The target is a RidA family protein from Agromyces tardus. The binding site is largely helical, with a hydrophobic patch bordered by charged side chains and loops. The binder is an 80-residue minibinder. All structures and binding effects described here are computed, and none has been measured.

Target sequence: MGGQVPSPVGFPGDATVRRIADVTITIDTASVDEGGRFVHADDAVAQLCLALVRLEAELTARGLGLSDVVRMRVLAVDPNEAAELADLALERFQPIGAAPEIRCLHVGRMTSPGMLVALSADVTDTTLDREPDESDHEPKD

Starting binder sequence: MKEELVERLYRFLESLAPFYYKIVAERNGGSSEEAKEKIEKIKDEVFEKVYKKGKILSSPKSVYEYAFISIPKLVDKLLR

Modelled complex:
């Protein structure tokens, strides 16, 4: 869908963020470069790596990190590669001492030709984990 | 290492770099230009290491996996 309707900066292909009840948010990433273009067609490992770095960048921009990921779904077209892709993803978390639940999901088709893998991560947003309050805390300058 | 693999590795590293600029700049509070300089040095180091190992590694997957594992270690070291 290559429409002319303006998208938020860096979309399409930027992370899609949804708030799940309580303090959990969901971030979706794929192999999309800074210019918003799908790259590394037919190269699942490269796609996974870029999607992971994009996830980390999105988390960092929100004051979070990979240690805040509680679950991650590796969406893969080729079930024969799914376990290897999940293992590679887990290797990024091990040096930081994180242990998110990582699952592989087989999908029949992706949104772009040559796209083989995408990520969907559930993240605990500790900046939102506070009791309701009549007056919100304001960030200091 | 085959010329095609070298070019694919270069394009792979180039695709990651802008996001690492953002990560480093945000965590260090420094300018985007300082972050870019640091990340470019890491890219060169990873590229050189992968190129040397490319005579031993038999597949593009192995090359990408090595590069991917190496970059975060160097970035974490940089951010200390």

Binder helix 1 runs from target D43 and H40 across L50 and V53 to E56 and T60. Helix 3 covers target V45, C49, L52, L88 and R92. The starting design is the initial running best.

The first step changes F to M at position 19 and R to K at position 27, both in helix 1. F19 touches target D33, E34, L50, R54 and A57, while R27 forms a salt bridge with target E56. The pair is likely detrimental to binding, relative to the running best. M19 gains target V53 but loses D33 and L50, and K27 touches target T60 without bridging to E56. Reduced coverage or the lost charge pair could be responsible.

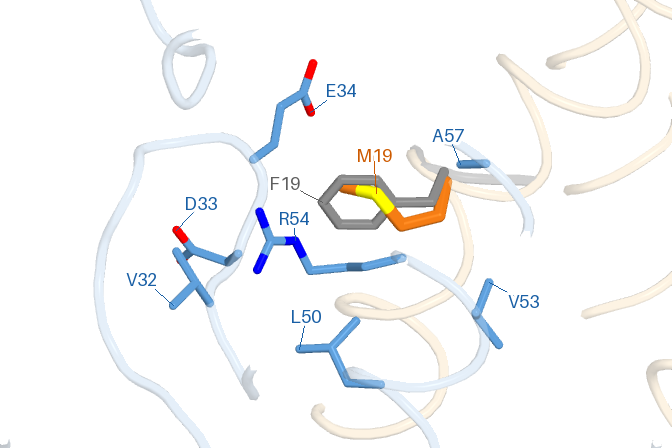
F to M at position 19 near target D33, E34, L50 and V53, with the old side chain gray, the new one orange and target residues blue. Dashes in these pictures mark polar contacts in a single prediction; some don't hold up in repeat predictions, and the text doesn't count them.

Step 2 changes K to E at position 55 in helix 2 and E to R at position 65 in helix 3. K55 has no lasting target contact, and E65 rests against target L88, close to the similarly charged E84. The binder is predicted to grip the target more tightly, and both edits enter the running best. R65 keeps L88 and forms a salt bridge with target E91, while binder F19 picks up target V53. Replacing repulsion with attraction is a plausible cause, although E55, still without steady contact, is not tested separately.

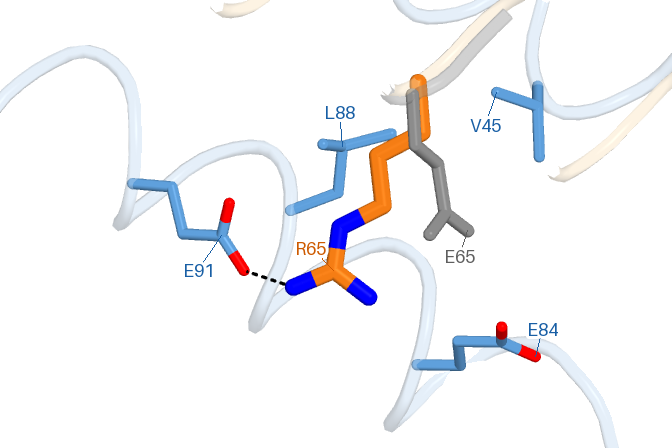
E to R at position 65, with target E84, L88 and E91.

Step 3 changes L to K at position 16 and R to I at position 65. L16, in helix 1, lies against target L50 and V53, and R65 meets target L88 and E91. The variant is expected to associate far less readily than the running best. No reliable bound arrangement emerges, so its contacts are unknown. Lysine would put a charge against hydrophobic side chains, and isoleucine cannot form a salt bridge.

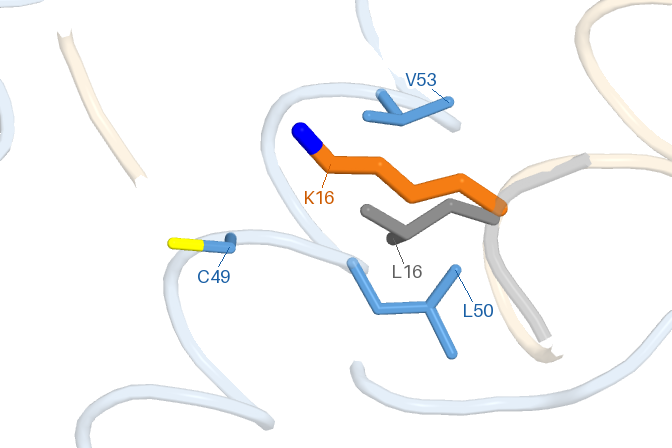
L to K at position 16, with target C49, L50 and V53.

Step 4 changes S to Y at position 15 in helix 1 and F to I at position 68 in helix 3. S15 hydrogen-bonds to target H40, and F68 contacts target C49, L52 and R92. The computed outcome is a large loss of binding. Y15 lies against target D33, V39 and H40 without the hydrogen bond, while I68 trades target L52 for L88. Tyrosine may crowd the loops, and branched isoleucine may fill the ring's space poorly.

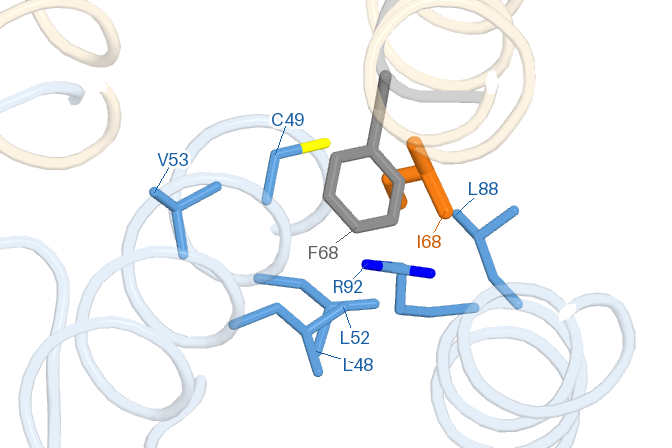
F to I at position 68, with target C49, L52, L88 and R92.

Step 5 changes K to S at position 61 in helix 3, where K61 touches target V45 and forms a salt bridge with E84. The binder likely ranks alongside the running best, which is retained. S61 only grazes those residues. The bridge appears dispensable, perhaps because water competes for charges at the interface edge.

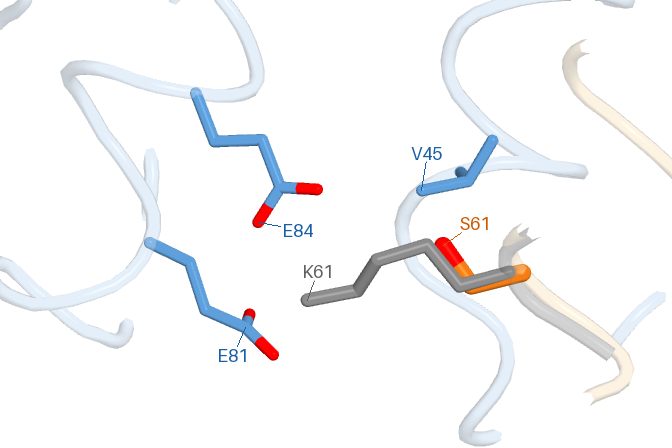
K to S at position 61, with target V45, E81 and E84.

Step 6 changes L to F at position 16 and R to M at position 27. L16 contacts target L50 and V53, while R27 bridges to target E56 and hydrogen-bonds to T60. The prediction is a large loss of affinity. F16 keeps only V53, and M27 makes no lasting contact. Binder S15 now touches target L50, and binder P72 leaves target R92. These shifts suggest that the ring fits poorly despite being hydrophobic, though losing R27 may also contribute.

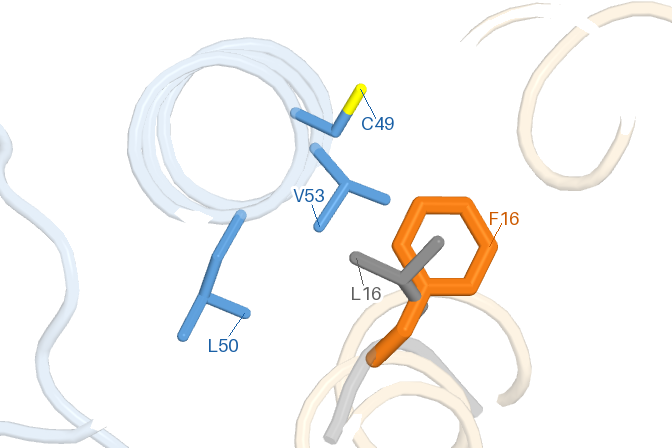
L to F at position 16, with target C49, L50 and V53.

Step 7 changes Y to R at position 20 in helix 1 and F to L at position 68. Y20 touches target V53, and F68 touches target C49, L52 and R92. Together the edits are likely detrimental to binding. R20 leaves V53 and bridges to target E56, but also approaches the positive R92. L68 retains the old partners and adds target L88. Repulsion or the removal of either aromatic ring may outweigh the new contacts.

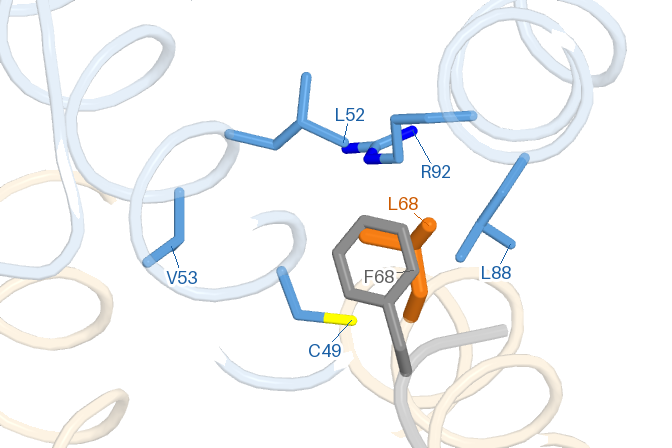
F to L at position 68, with target C49, L52, L88 and R92.

Step 8 changes S to H at position 15 and I to Y at position 23. S15 hydrogen-bonds to target H40, and I23, further along helix 1, contacts target E56 and A57. The binder is expected to hold the target far more loosely than the running best does. H15 keeps the bond and adds target V39, while Y23 shifts to target T60. Binder F19 loses target E34 and V53, and binder R27 loses its salt bridge, suggesting that the added bulk displaces the helix.

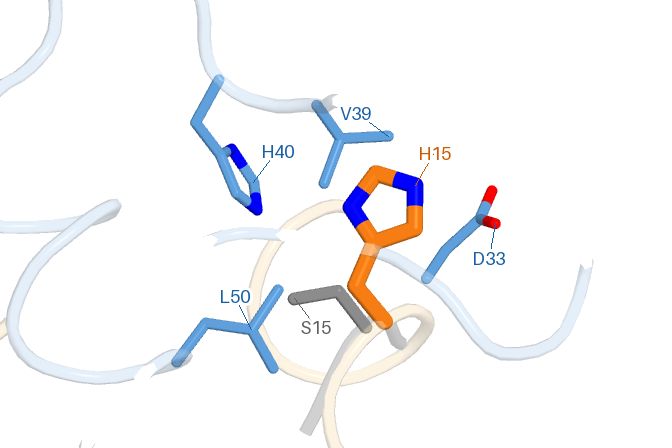
S to H at position 15, with target D33, V39, H40 and L50.

Step 9 changes S to N at position 15, again replacing the serine bonded to target H40. The variant is predicted to associate less readily than the running best. N15 preserves the hydrogen bond and presses against H40. The contacts offer no clear explanation for the decline.

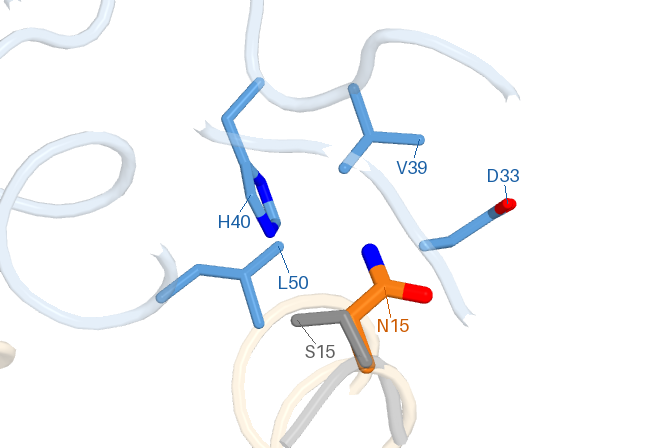
S to N at position 15, with target D33, V39 and H40.

Step 10 changes S to H at position 15 and Y to R at position 64. S15 bonds to target H40, while Y64, in helix 3, hydrogen-bonds to target D43 and covers V45 and A46. The modelled outcome is a large loss of binding. H15 again meets target V39 and H40, and R64 forms a salt bridge with D43 but leaves V45. Histidine recurs from step 8, making its bulk a suspect, though arginine may also suit this partly hydrophobic spot poorly.

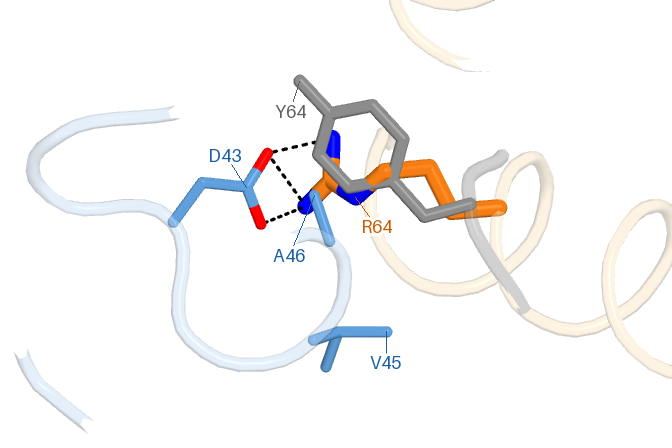
Y to R at position 64, with target D43, V45 and A46.

Step 11 changes F to I at position 12 and F to L at position 19. F12, in helix 1, touches target H40, A46 and C49, while F19 spans target D33, E34, L50, V53, R54 and A57. The binder likely ranks far below the running best. I12 loses H40, and L19 loses D33, E34 and L50. Binder R27, K61 and Y64 also shed contacts, so shrinking both rings together may unsettle the wider interface.

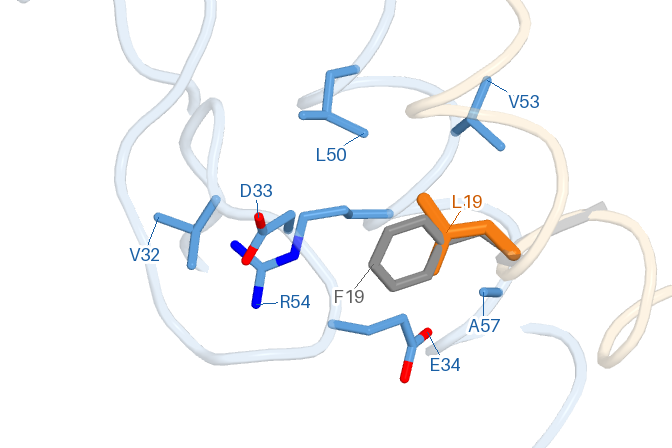
F to L at position 19, with target D33, E34, L50 and R54.

Step 12 changes F to E at position 19 and Y to S at position 64. F19 stretches from the target's D33 loop to A57, and Y64 meets target D43, V45 and A46. A loss of affinity is predicted. E19 touches only target V53 and R54. S64 retains the hydrogen bond to D43 and contact with V45 and A46, but no longer lies against D43. The combined loss of covered surface may be the cause.

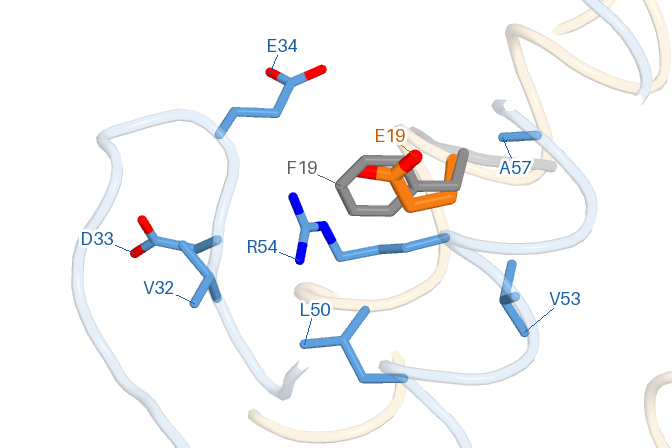
F to E at position 19, with target L50, V53, R54 and A57.

Step 13 changes P to S at position 72, where the helix 3 proline touches target R92. The edit is likely beneficial for binding and is carried into the running best. S72 keeps that contact, binder D76 bridges to target R92 despite nearing E56, and binder K61 gains a bridge to target E81. Meanwhile, binder R27 loses its bridge to E56 and F19 leaves target V53. Proline lacks the backbone hydrogen that helices use for bonding, so replacing it may let helix 3 settle into a better position.

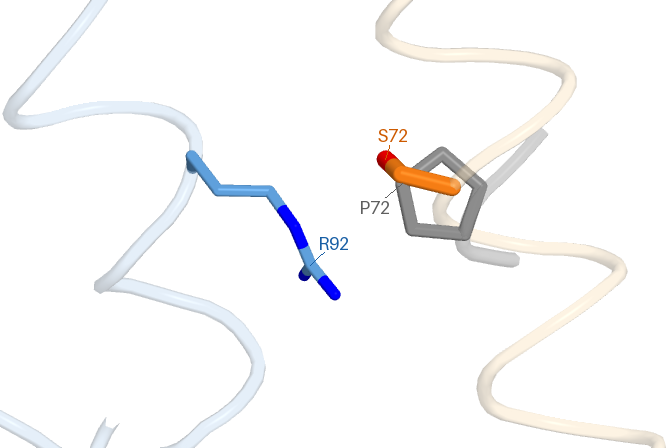
P to S at position 72, with target R92.

Step 14 changes F to E at position 19 and R to K at position 65. F19 contacts target D33, E34, L50, R54 and A57, and R65 meets target L88 and E91. The binder is predicted to grip about as tightly as the running best, which stays in place. E19 again touches only target V53 and R54, while K65 keeps L88 without the salt bridge. The contacts do not explain this tolerance, but neither the ring nor the bridge appears essential in this background.

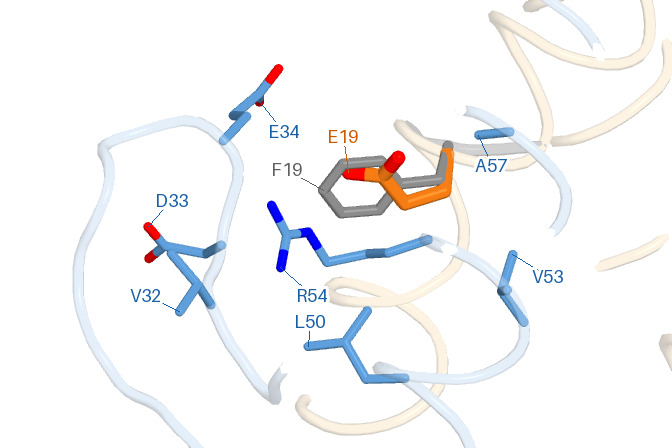
F to E at position 19, with target D33, E34, V53 and R54.

Step 15 changes S to N at position 15, the partner of target H40, now in the binder carrying S72. The variant is expected to associate about as readily as the running best and is not adopted. N15 keeps the hydrogen bond without the additional H40 contact seen in step 9. A slightly different seating may accommodate asparagine here.

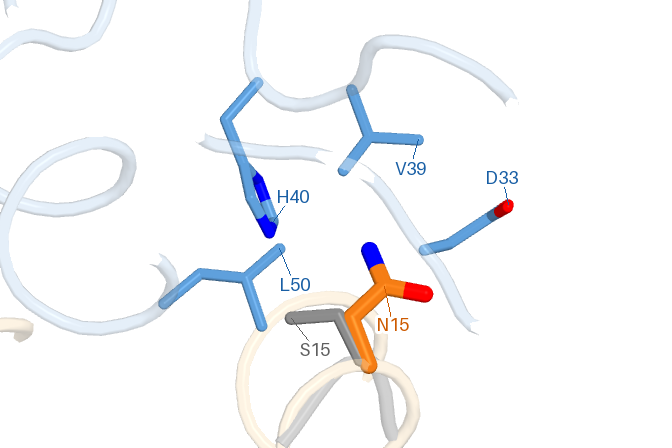
S to N at position 15, with target V39, H40 and L50.

Step 16 changes F to M at position 12 and Y to F at position 64. F12 touches target H40, A46 and C49, and Y64 covers target D43, V45 and A46, hydrogen-bonding to D43. The computed outcome is no real change in binding, so the running best stands. M12 retains A46 and C49, while F64 touches D43 and V45 without the bond. Hydrophobic coverage seems sufficient at both positions.

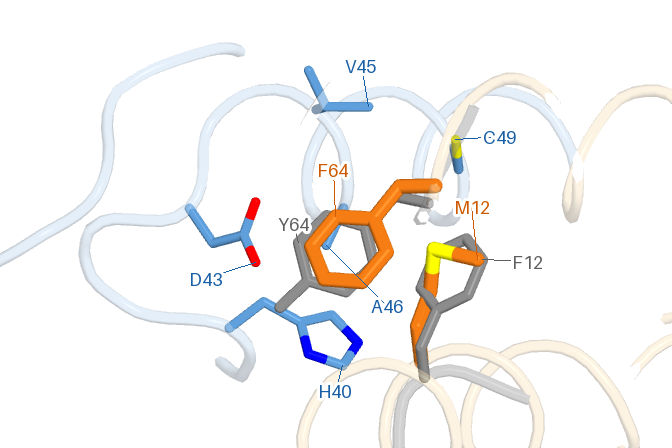
Y to F at position 64 and F to M at position 12, with target H40, D43, V45, A46 and C49.

Step 17 changes R to D at position 11 and K to S at position 61. R11, in helix 1, only brushes target H40, while K61 touches target V45 and bridges to E81 and E84. The binder likely ranks alongside the running best, and neither edit is kept. D11 remains marginal, and S61 contacts only V45. As in step 5, the lysine's charge pairing appears to add little.

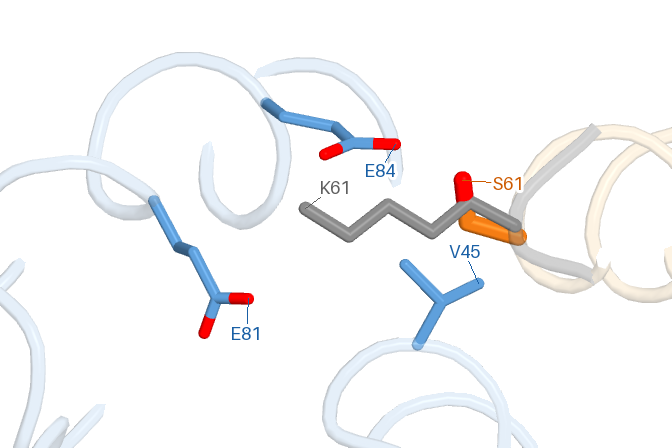
K to S at position 61, with target V45, E81 and E84.

The overall best is the design from step 13, carrying K to E at position 55, E to R at position 65 and P to S at position 72. It is predicted to bind far better than the start, with a confidently modelled interface.

Final binder sequence: MKEELVERLYRFLESLAPFYYKIVAERNGGSSEEAKEKIEKIKDEVFEKVYKKGEILSSPKSVYRYAFISISKLVDKLLR

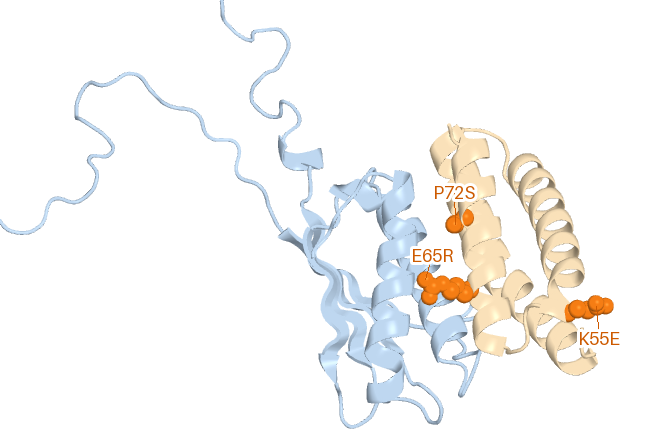
The final complex, with the target pale blue, the binder pale orange and side chains that differ from the start shown as orange spheres.

For this target, the predictions favor a closely fitted hydrophobic center: leucine at binder position 16 against target L50 and V53, and phenylalanine at 68 against target C49 and L52. Every replacement at these positions accompanies weaker predicted binding, as do those of binder Y20 and I23, though always alongside another edit. Position 12 accepts phenylalanine or methionine over target A46 and C49, and position 64 accepts tyrosine or phenylalanine beside target D43 and V45. Phenylalanine at 19 gives broad coverage but is not always required.

Around that center, the predictions favor a small hydrogen-bonding residue at binder position 15 for target H40, a positive side chain at 65 near target E84 and E91, and serine over proline at 72 beside target R92. Positions 11 and 61 appear permissive. The features to avoid are bulky rings at 15, charge or extra bulk at 16, and an acidic residue at 65. An added salt bridge does not by itself predict stronger binding, particularly when it comes at the expense of hydrophobic contact.